Antibody Fv variants against a protein adenylyltransferase

The surface this antibody Fv covered on its target, a protein adenylyltransferase, was a largely hydrophobic helix face, the loop leading into that helix, and a neighboring stretch carrying positively charged side chains. All structures and outcomes here came from computed models of the complex, and none was measured.

Target sequence: MELEEIINILKQVNNEVKQRYKAKVKGIFGSYVRGEEHAGSDIDVLVEFEKGANLLHFVGLSLFLEEKIGIKVDVVPFDTIRKEIKEQVFKEAVYL

Starting Fv: VH: QITLKESGPTLVKPTQTLTLTCTVSGFSLTRNAVHWIRQPPGKALEWLGVIVNDGRKAYNAAFMSRLTITKDNSKNQVVLTMNNMDPVDTATYYCARDDYDLPAIDYWGQGTLVTVSS VL: DIQMTQSPSSLSASVGDRVTITCKASQDIEGSSAWYQQKPGKAPKLLIYDASTRFTGVPDRFSGSGYGTDFTFTISSLQPEDIATYFCQQSYEDEQTFGQGTKLEIK

Co-folded model of the target and the binder:
């Protein structure tokens, strides 16, 4: 699946993501953006969680996005990115 | 058909460790969460904890020092372990499914009464 | 943790009556509430989630409403099979809590 297709799917589901998982998909980053992915690679998805999101929202979102994209999804909350890599992640991310 | 069934001892002595097994059918532990909830006779429901699809857990703070929840996805089993049982822990223990799509605790086991006495 | 204070603790009503049970959360939980029915000797059954959404197969006479801290559960026309204890629940944070229950009897 090409990067553009993944982005289009993520745009299409973002209202449902907000309603069901108290979240907003911001973008993707990592190996899929750099063209370094291989078979079995997770796609790194940058997410902003609303107040009141809990563990069940987090893991439910991961499963939901995986079902929609057909690739394993690593949900990365916007505010949990380690400071050592934060600037790099934000520069390379493909935003919706 | 979605089912959950609690099994284990019905009588435990004070200070002993309780181990209960929840056997599930009709859904996958790799795509659903399982909660443990108990109910002392004639009293309110008390949430104990949850194990989610990837094995992460959350516990009731009052019990977390003596409570462990584990699972085996291939056996369709979720295991509750509770150390240092006391007569006040006498209750019916339930396991129940959480469907992330709802989300809610939608299907419950029938429960098993555990009595703690000398 | 978030406390759910349910009232009344018991009530008695006639077949056909409108029944209302309330639940107050100790803090803002938005719409993250659910309602359960528990018949004697049985496990609870989910009726309402997300404050107002009926679970599959739940009759139309059961409804819920509320947002923030104040939540209401209503049976529009009480039936004989509705004899049960009803519990509210919050799912806003990881640690979940239930109300103390309302025992409903038919006169």
């Amino acid at each position: 699946m090409e990067l553009e297709e993944i982005i289009n799917i993520l745009k299409q589901v973002n209202n449902e993501v907000k309603q069901r998982y108290k979240a907003k998909v911001k973008g993707i980053f990592g190996s899929y953006v750099r063209g370094e992915e291989h078979a079995g690679s997770d796609i790194d998805v940058l997410v902003e969680f609303e107040k009141g999101a809990n563990l069940l929202h987090f893991v439910g979102l991961s499963l939901f996005l995986e079902e929609k994209i057909g690739i394993k999804v690593d949900v990365v909350p916007f505010d949990t990115i380690r400071k050592e890599i934060k600037e790099q992640v934000f520069k390379e991310a493909v935003y919706l | 058909q979605i089912t959950l069934k609690e099994s284990g001892p019905t009588l435990v002595k004070p200070t002993q460790t309780l181990t209960l097994t929840c056997t599930v059918s009709g859904f996958s532990l790799t795509r659903n969460a399982v909660h443990w909830i108990r109910q002392p006779p004639g009293k309110a429901l008390e949430w104990l904890g949850v194990i989610v699809n990837d094995g992460r857990k959350a516990y009731n703070a009052a019990f977390m020092s003596r409570l462990t929840i584990t699972k085996d996805n291939s056996k369709n089993q979720v295991v509750l372990t509770m150390n240092n049982m006391d007569p006040v822990d006498t209750a019916t223990y339930y396991c129940a499914r959480d469907d992330y799509d709802l989300p809610a605790i939608d299907y419950w086991g029938q429960g098993t009464l555990v009595t703690v006495s000398s | 943790d978030i406390q759910m204070t349910q009232s009344p603790s018991s009530l008695s009503a006639s077949v056909g009556d409108r029944v209302t049970i309330t639940c107050k959360a100790s803090q803002d939980i938005e719409g993250s509430s659910a309602w359960y029915q528990q018949k004697p000797g049985k496990a609870p059954k989910l009726l309402i989630y997300d404050a107002s959404t009926r679970f599959t197969g739940v009759p139309d006479r059961f409804s819920g409403s509320g947002y923030g801290t104040d939540f209401t559960f209503t049976i529009s026309s009480l039936q004989p099979e509705d004899i049960a204890t009803y519990f509210c629940q919050q799912s806003y944070e990881d640690e979940q809590t239930f109300g103390q229950g309302t025992k409903l009897e038919i006169k």

Numbering is sequential along each chain rather than by an antibody scheme. Antibody residues carry a VH or VL label, and unlabeled residues belong to the target.

In the starting model, VH Arg31, VH Val52, VH Asn53, VH Arg56 and VH Tyr100 lay over the helix between Leu55 and Leu63. The third VL loop hydrogen-bonded to Asn54 and Leu55, while salt bridges joined VH Asp101 to Arg20 and VL Glu30 to Lys22. Each trial was built on the current lead, initially this design, and compared with it.

Trial 1 made VH Y100F in CDR-H3, and predicted binding was reduced. The phenylalanine ring rested against Leu56, Val59, Gly60 and Leu63, just as the tyrosine had. That suggested the hydroxyl contributed something, although the contacts did not show what. The tyrosine was kept.

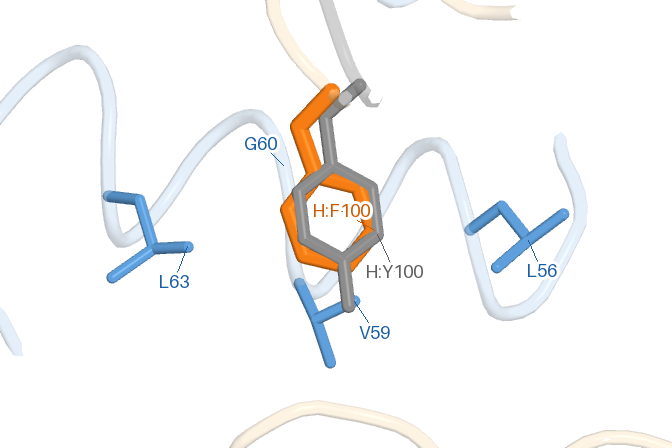
VH Y100F beside Leu56, Val59, Gly60 and Leu63, with the old side chain in gray, the new one in orange and target residues in blue. Throughout, dashed lines are the polar contacts of just the one model drawn; the discussion ignores those that don't recur across predictions.

Trial 2, VH T30L in CDR-H1, left predicted binding essentially unchanged. Both threonine and leucine only grazed Leu63, so the added hydrophobic surface probably lay too far out to be buried. The mutation was not carried forward.

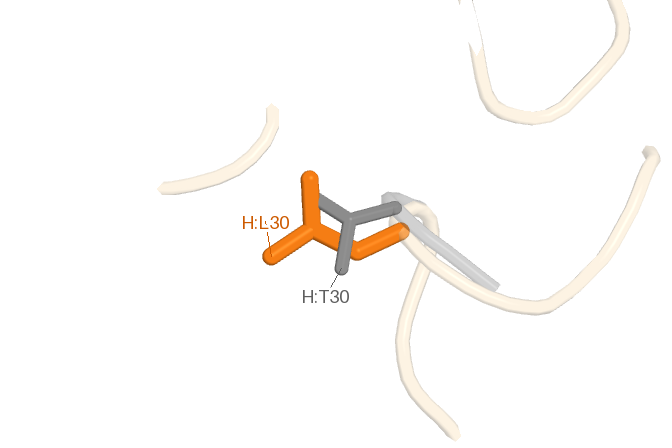
VH T30L, with no target residue near enough to be drawn.

Trial 3 introduced VL E93M in CDR-L3 and ranked about level with the current lead. Neither side chain did more than brush Asn54. The neighboring VL Tyr92 lost its backbone hydrogen bond to Asn54, with no evident net cost. VL Glu93 stayed.

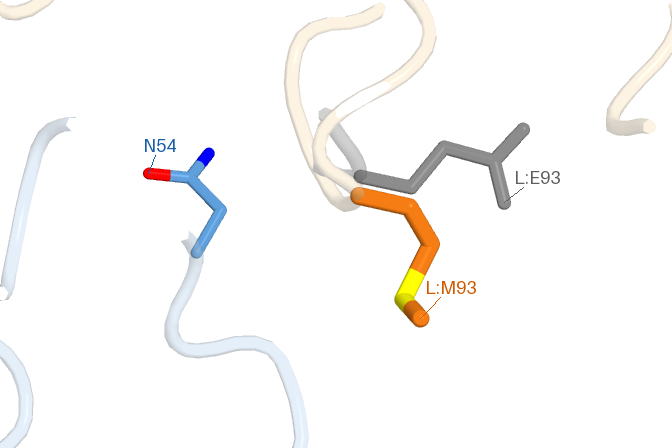
VL E93M next to target Asn54.

In trial 4, VH P103M in CDR-H3 was expected to give a stronger binder. Proline had made no consistent contact with the target, whereas methionine reached Tyr21, Leu56 and His57. A long, flexible, nonpolar side chain can mold itself against rings and aliphatic groups, and covering this patch was the likely source of the gain. This variant became the current lead.

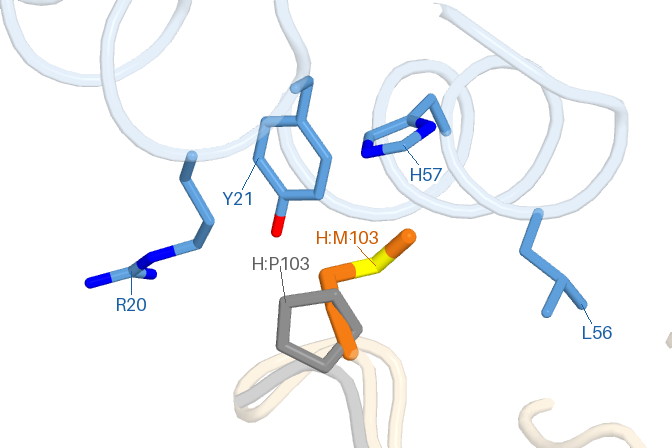
VH P103M with target Arg20, Tyr21, Leu56 and His57.

Trial 5 combined VH N53L and VH R56N in CDR-H2, and it ranked far lower. VH Leu53 pressed against Val59 as well as Leu63, which the asparagine had already touched. VH Arg56 had lain against Leu55 and Phe58, but its shorter replacement hardly reached Leu55. Arginine's long stem can serve as a packing surface, so losing it may have mattered, but this trial could not divide the blame. Both mutations were dropped.

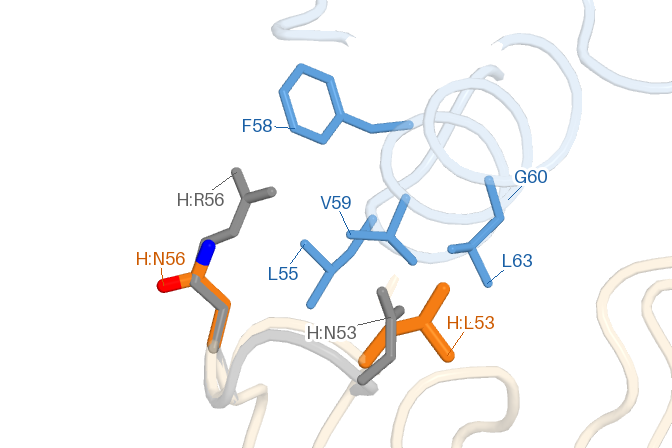
VH N53L and VH R56N with target Leu55, Phe58, Val59, Gly60 and Leu63.

Trial 6 placed VL Y92L in CDR-L3, a change expected to hurt. Leucine preserved the backbone hydrogen bond to Asn54 but leaned on Lys22 instead of Gly52. VL Ser32 also lost its hydrogen bond to Lys22, and VL Glu30 ended up near the similarly charged Glu50. A flat ring probably suited the exposed backbone at glycine better, without disturbing the polar contacts around the lysine. The current lead stood.

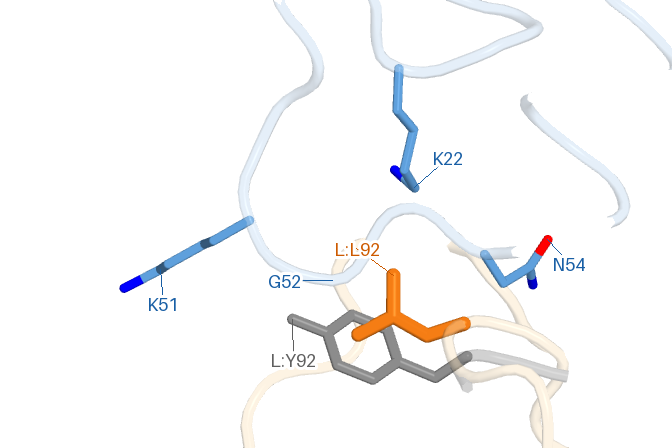
VL Y92L among target Lys22, Lys51, Gly52 and Asn54.

With VH A33V in CDR-H1, trial 7 ranked lower. Valine made firm contact with Leu56, which alanine had only skimmed. However, VH Tyr100 left Val59, touching Phe64 and hydrogen-bonding to Glu67 instead. The extra bulk appeared to nudge that ring out of a better position, and alanine was retained.

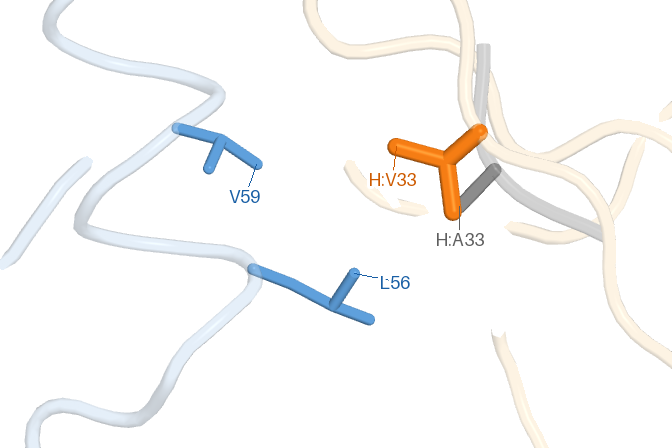
VH A33V facing target Leu56 and Val59.

Trial 8 tested VH M103L, and predicted binding was about the same. Leucine held on to Leu56 and His57 but gave up Tyr21, suggesting that a nonpolar side chain of similar size could serve without that contact. Methionine remained in the current lead.

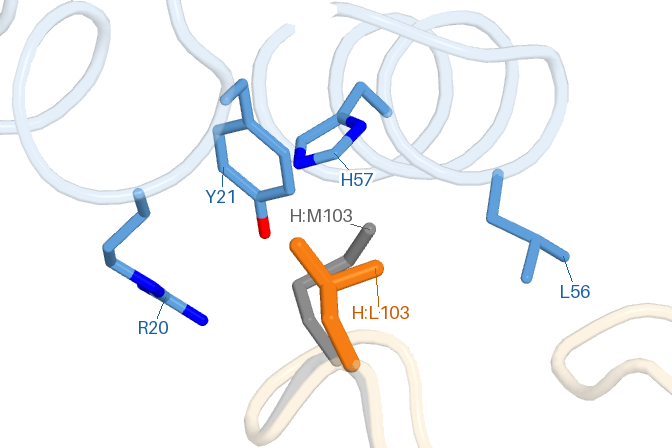
VH M103L with target Arg20, Tyr21, Leu56 and His57.

Trial 9 paired VH D98F with VH D101I in CDR-H3, and the ranking hardly moved. VH Phe98 sat against Leu56 as the aspartate had. VH Ile101 made a backbone hydrogen bond to Arg20, where VH Asp101 had only skirted Arg20 and Tyr21 in the current lead's model. Elsewhere, VL Tyr92 gained contact with Lys22, and VL Asp94 with Asn54 and Leu55. Against that, VH Asn53 left Leu63, and Lys22 lost its bonds to VL Glu30 and VL Ser32. Gains and losses may have canceled, and neither mutation was kept.

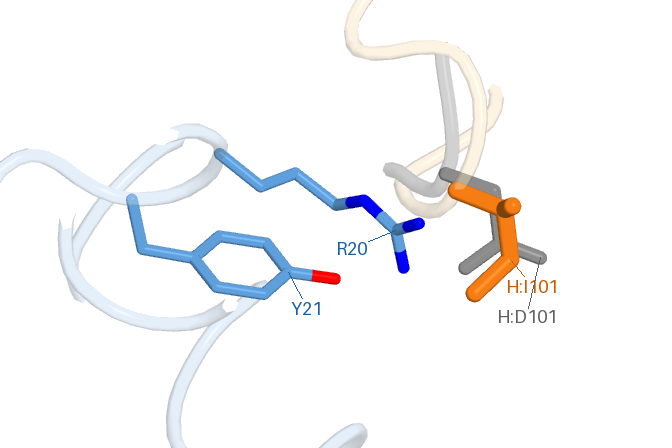
VH D101I beside target Arg20 and Tyr21.

Trial 10, VH M103V, was expected to be a weaker binder. Valine still touched Tyr21, Leu56 and His57, but the VL Glu30 salt bridge to Lys22 disappeared. VL Tyr92 also lost its backbone hydrogen bond to Asn54 while picking up Lys51. Perhaps the short, beta-branched residue could reach the patch only by shifting the nearby VL loops, which methionine and leucine were long enough to avoid. It was set aside.

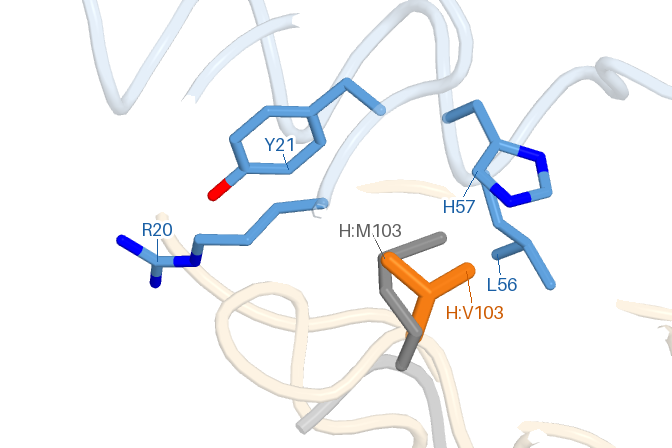
VH M103V with target Arg20, Tyr21, Leu56 and His57.

Trial 11 made VH A33S, and predicted binding was sharply reduced. Serine made only glancing contact with Leu56 and Val59, little different from alanine. As with valine here, though, VH Tyr100 came off Val59 and bonded to Glu67. Both added bulk and added polarity therefore seemed to unsettle the ring, and a hydroxyl beside hydrophobic residues may also have been costly to desolvate. Alanine stayed.

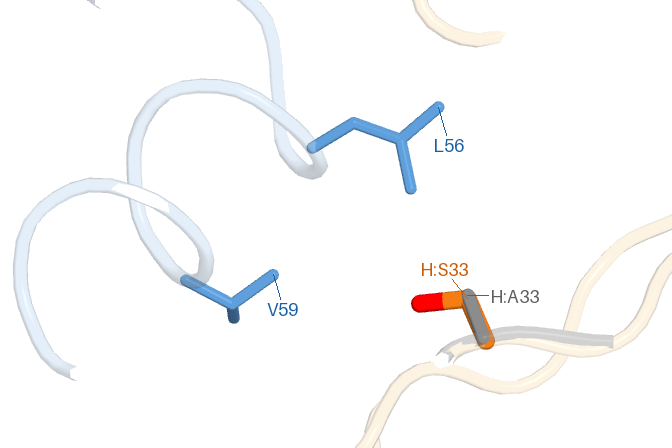
VH A33S facing target Leu56 and Val59.

Trial 12 combined VH N53S with VL S32D in CDR-L1, and it ranked higher. VH Ser53 drew back from the helix, only brushing Val59 and Leu63, where asparagine had rested on Leu63. VL Asp32 turned a hydrogen bond to Lys22 into a salt bridge, joining VL Glu30 at that positive charge. Better charge pairing, less crowding at the helix, or both could have been responsible, since neither mutation was tested alone. Both entered the current lead.

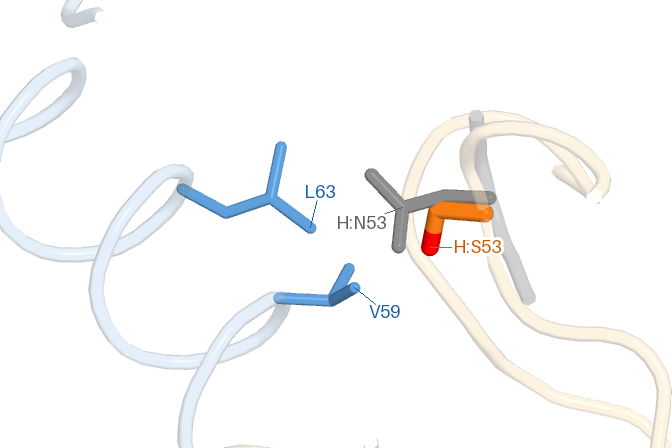
VH N53S near target Val59 and Leu63.

In trial 13, VH D101T improved predicted binding. In the current lead's model, the aspartate had made a salt bridge and a backbone hydrogen bond to Arg20. Threonine merely grazed Arg20 and Tyr21, and VH Asp98 also lost contact with Leu56. The contacts therefore did not explain the gain. The mutation was carried forward.

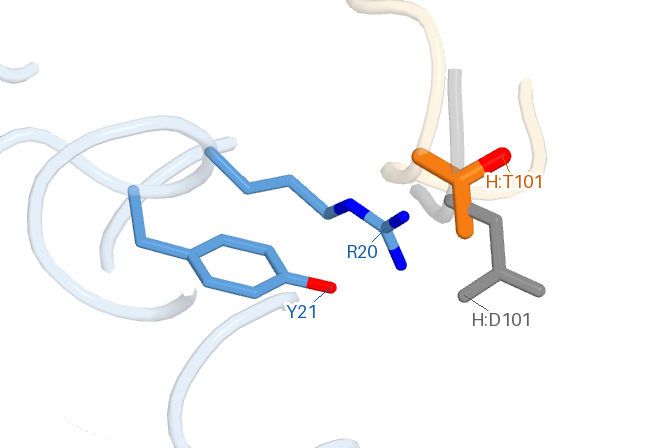
VH D101T beside target Arg20 and Tyr21.

Trial 14 introduced VH S53L and ranked far lower. Leucine settled onto Val59 and Leu63, which serine had scarcely reached, and VH Asp98 regained Leu56. Meanwhile VH Tyr100 lost both Leu56 and Val59, forming a hydrogen bond to Glu67 and a backbone one to Tyr21. The leucine apparently competed with the tyrosine for the same stretch of helix, and it may also have contributed to the drop in trial 5. Serine was retained.

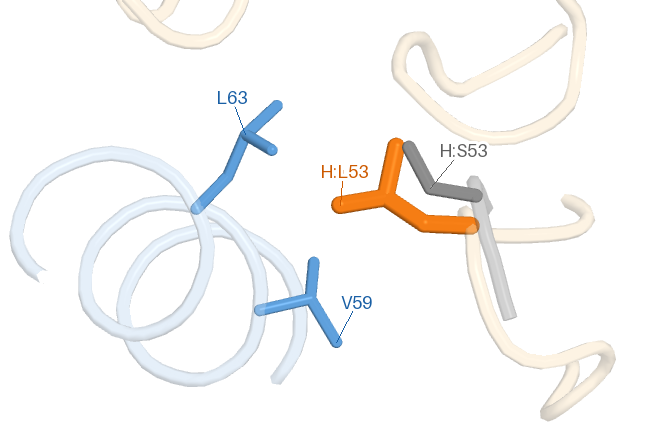
VH S53L near target Val59 and Leu63.

Trial 15 tested VL D32Y, which was expected to hurt. Tyrosine lay against Lys22 and His57 and hydrogen-bonded to the histidine, but the aspartate's salt bridge was gone and VL Tyr92 came away from Gly52. A compact acid seemed a better partner for the lysine than a bulky ring. The mutation was dropped.

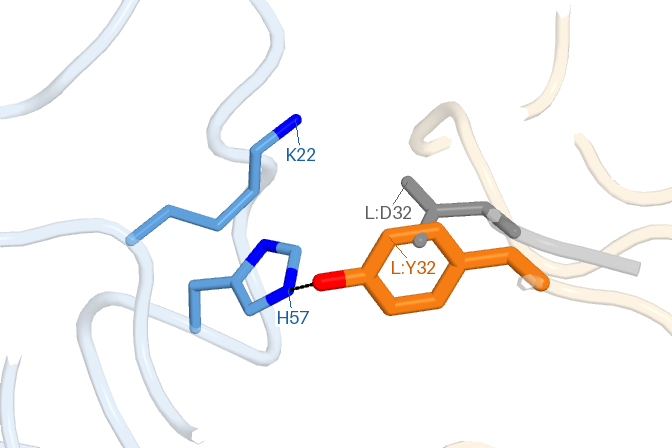
VL D32Y with target Lys22 and His57.

The best design overall was the one from trial 13, carrying VH N53S, VH D101T, VH P103M and VL S32D. It ranked far higher than the start, and its interface was predicted with confidence.

Its sequence: VH: QITLKESGPTLVKPTQTLTLTCTVSGFSLTRNAVHWIRQPPGKALEWLGVIVSDGRKAYNAAFMSRLTITKDNSKNQVVLTMNNMDPVDTATYYCARDDYTLMAIDYWGQGTLVTVSS VL: DIQMTQSPSSLSASVGDRVTITCKASQDIEGDSAWYQQKPGKAPKLLIYDASTRFTGVPDRFSGSGYGTDFTFTISSLQPEDIATYFCQQSYEDEQTFGQGTKLEIK

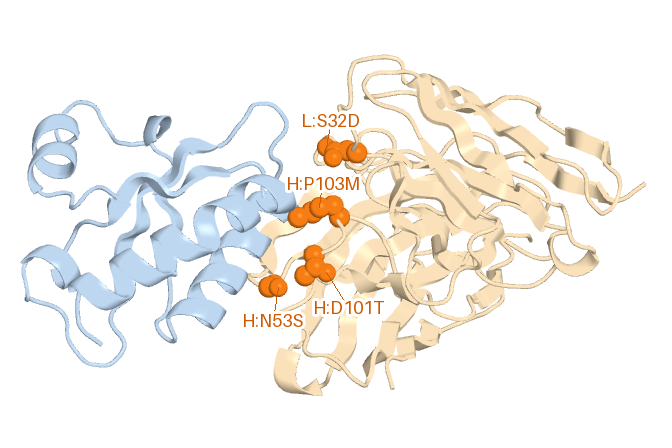
The whole final complex, with the target in pale blue, the Fv in pale orange and side chains that differ from the start as orange spheres.

Taken together, the predictions favored a binder that covered the hydrophobic helix without crowding it. VH Tyr100 lay across Leu56, Val59, Gly60 and Leu63 and was preferred to phenylalanine, while VH Val52 and VH Arg56 covered the area around Leu55. VH position 103 called for a fairly long nonpolar side chain against Leu56 and His57, with methionine or leucine ahead of valine or proline. At VH position 101, threonine outranked aspartate for reasons that remained unclear.

On the VL side, the models favored acids at positions 30 and 32 facing Lys22, and tyrosine at position 92 over Gly52. The backbones of VL Ser91 and VL Tyr92 hydrogen-bonded to Asn54, and VL Asp94 to the backbone of Leu55. The changes to avoid were leucine at VL 92, tyrosine at VL 32, leucine at VH 53, and valine or serine in place of VH Ala33. Several of these made new contacts of their own, yet predicted binding fell as VH Tyr100 slipped off Val59 or the contacts around Lys22 and Gly52 came apart.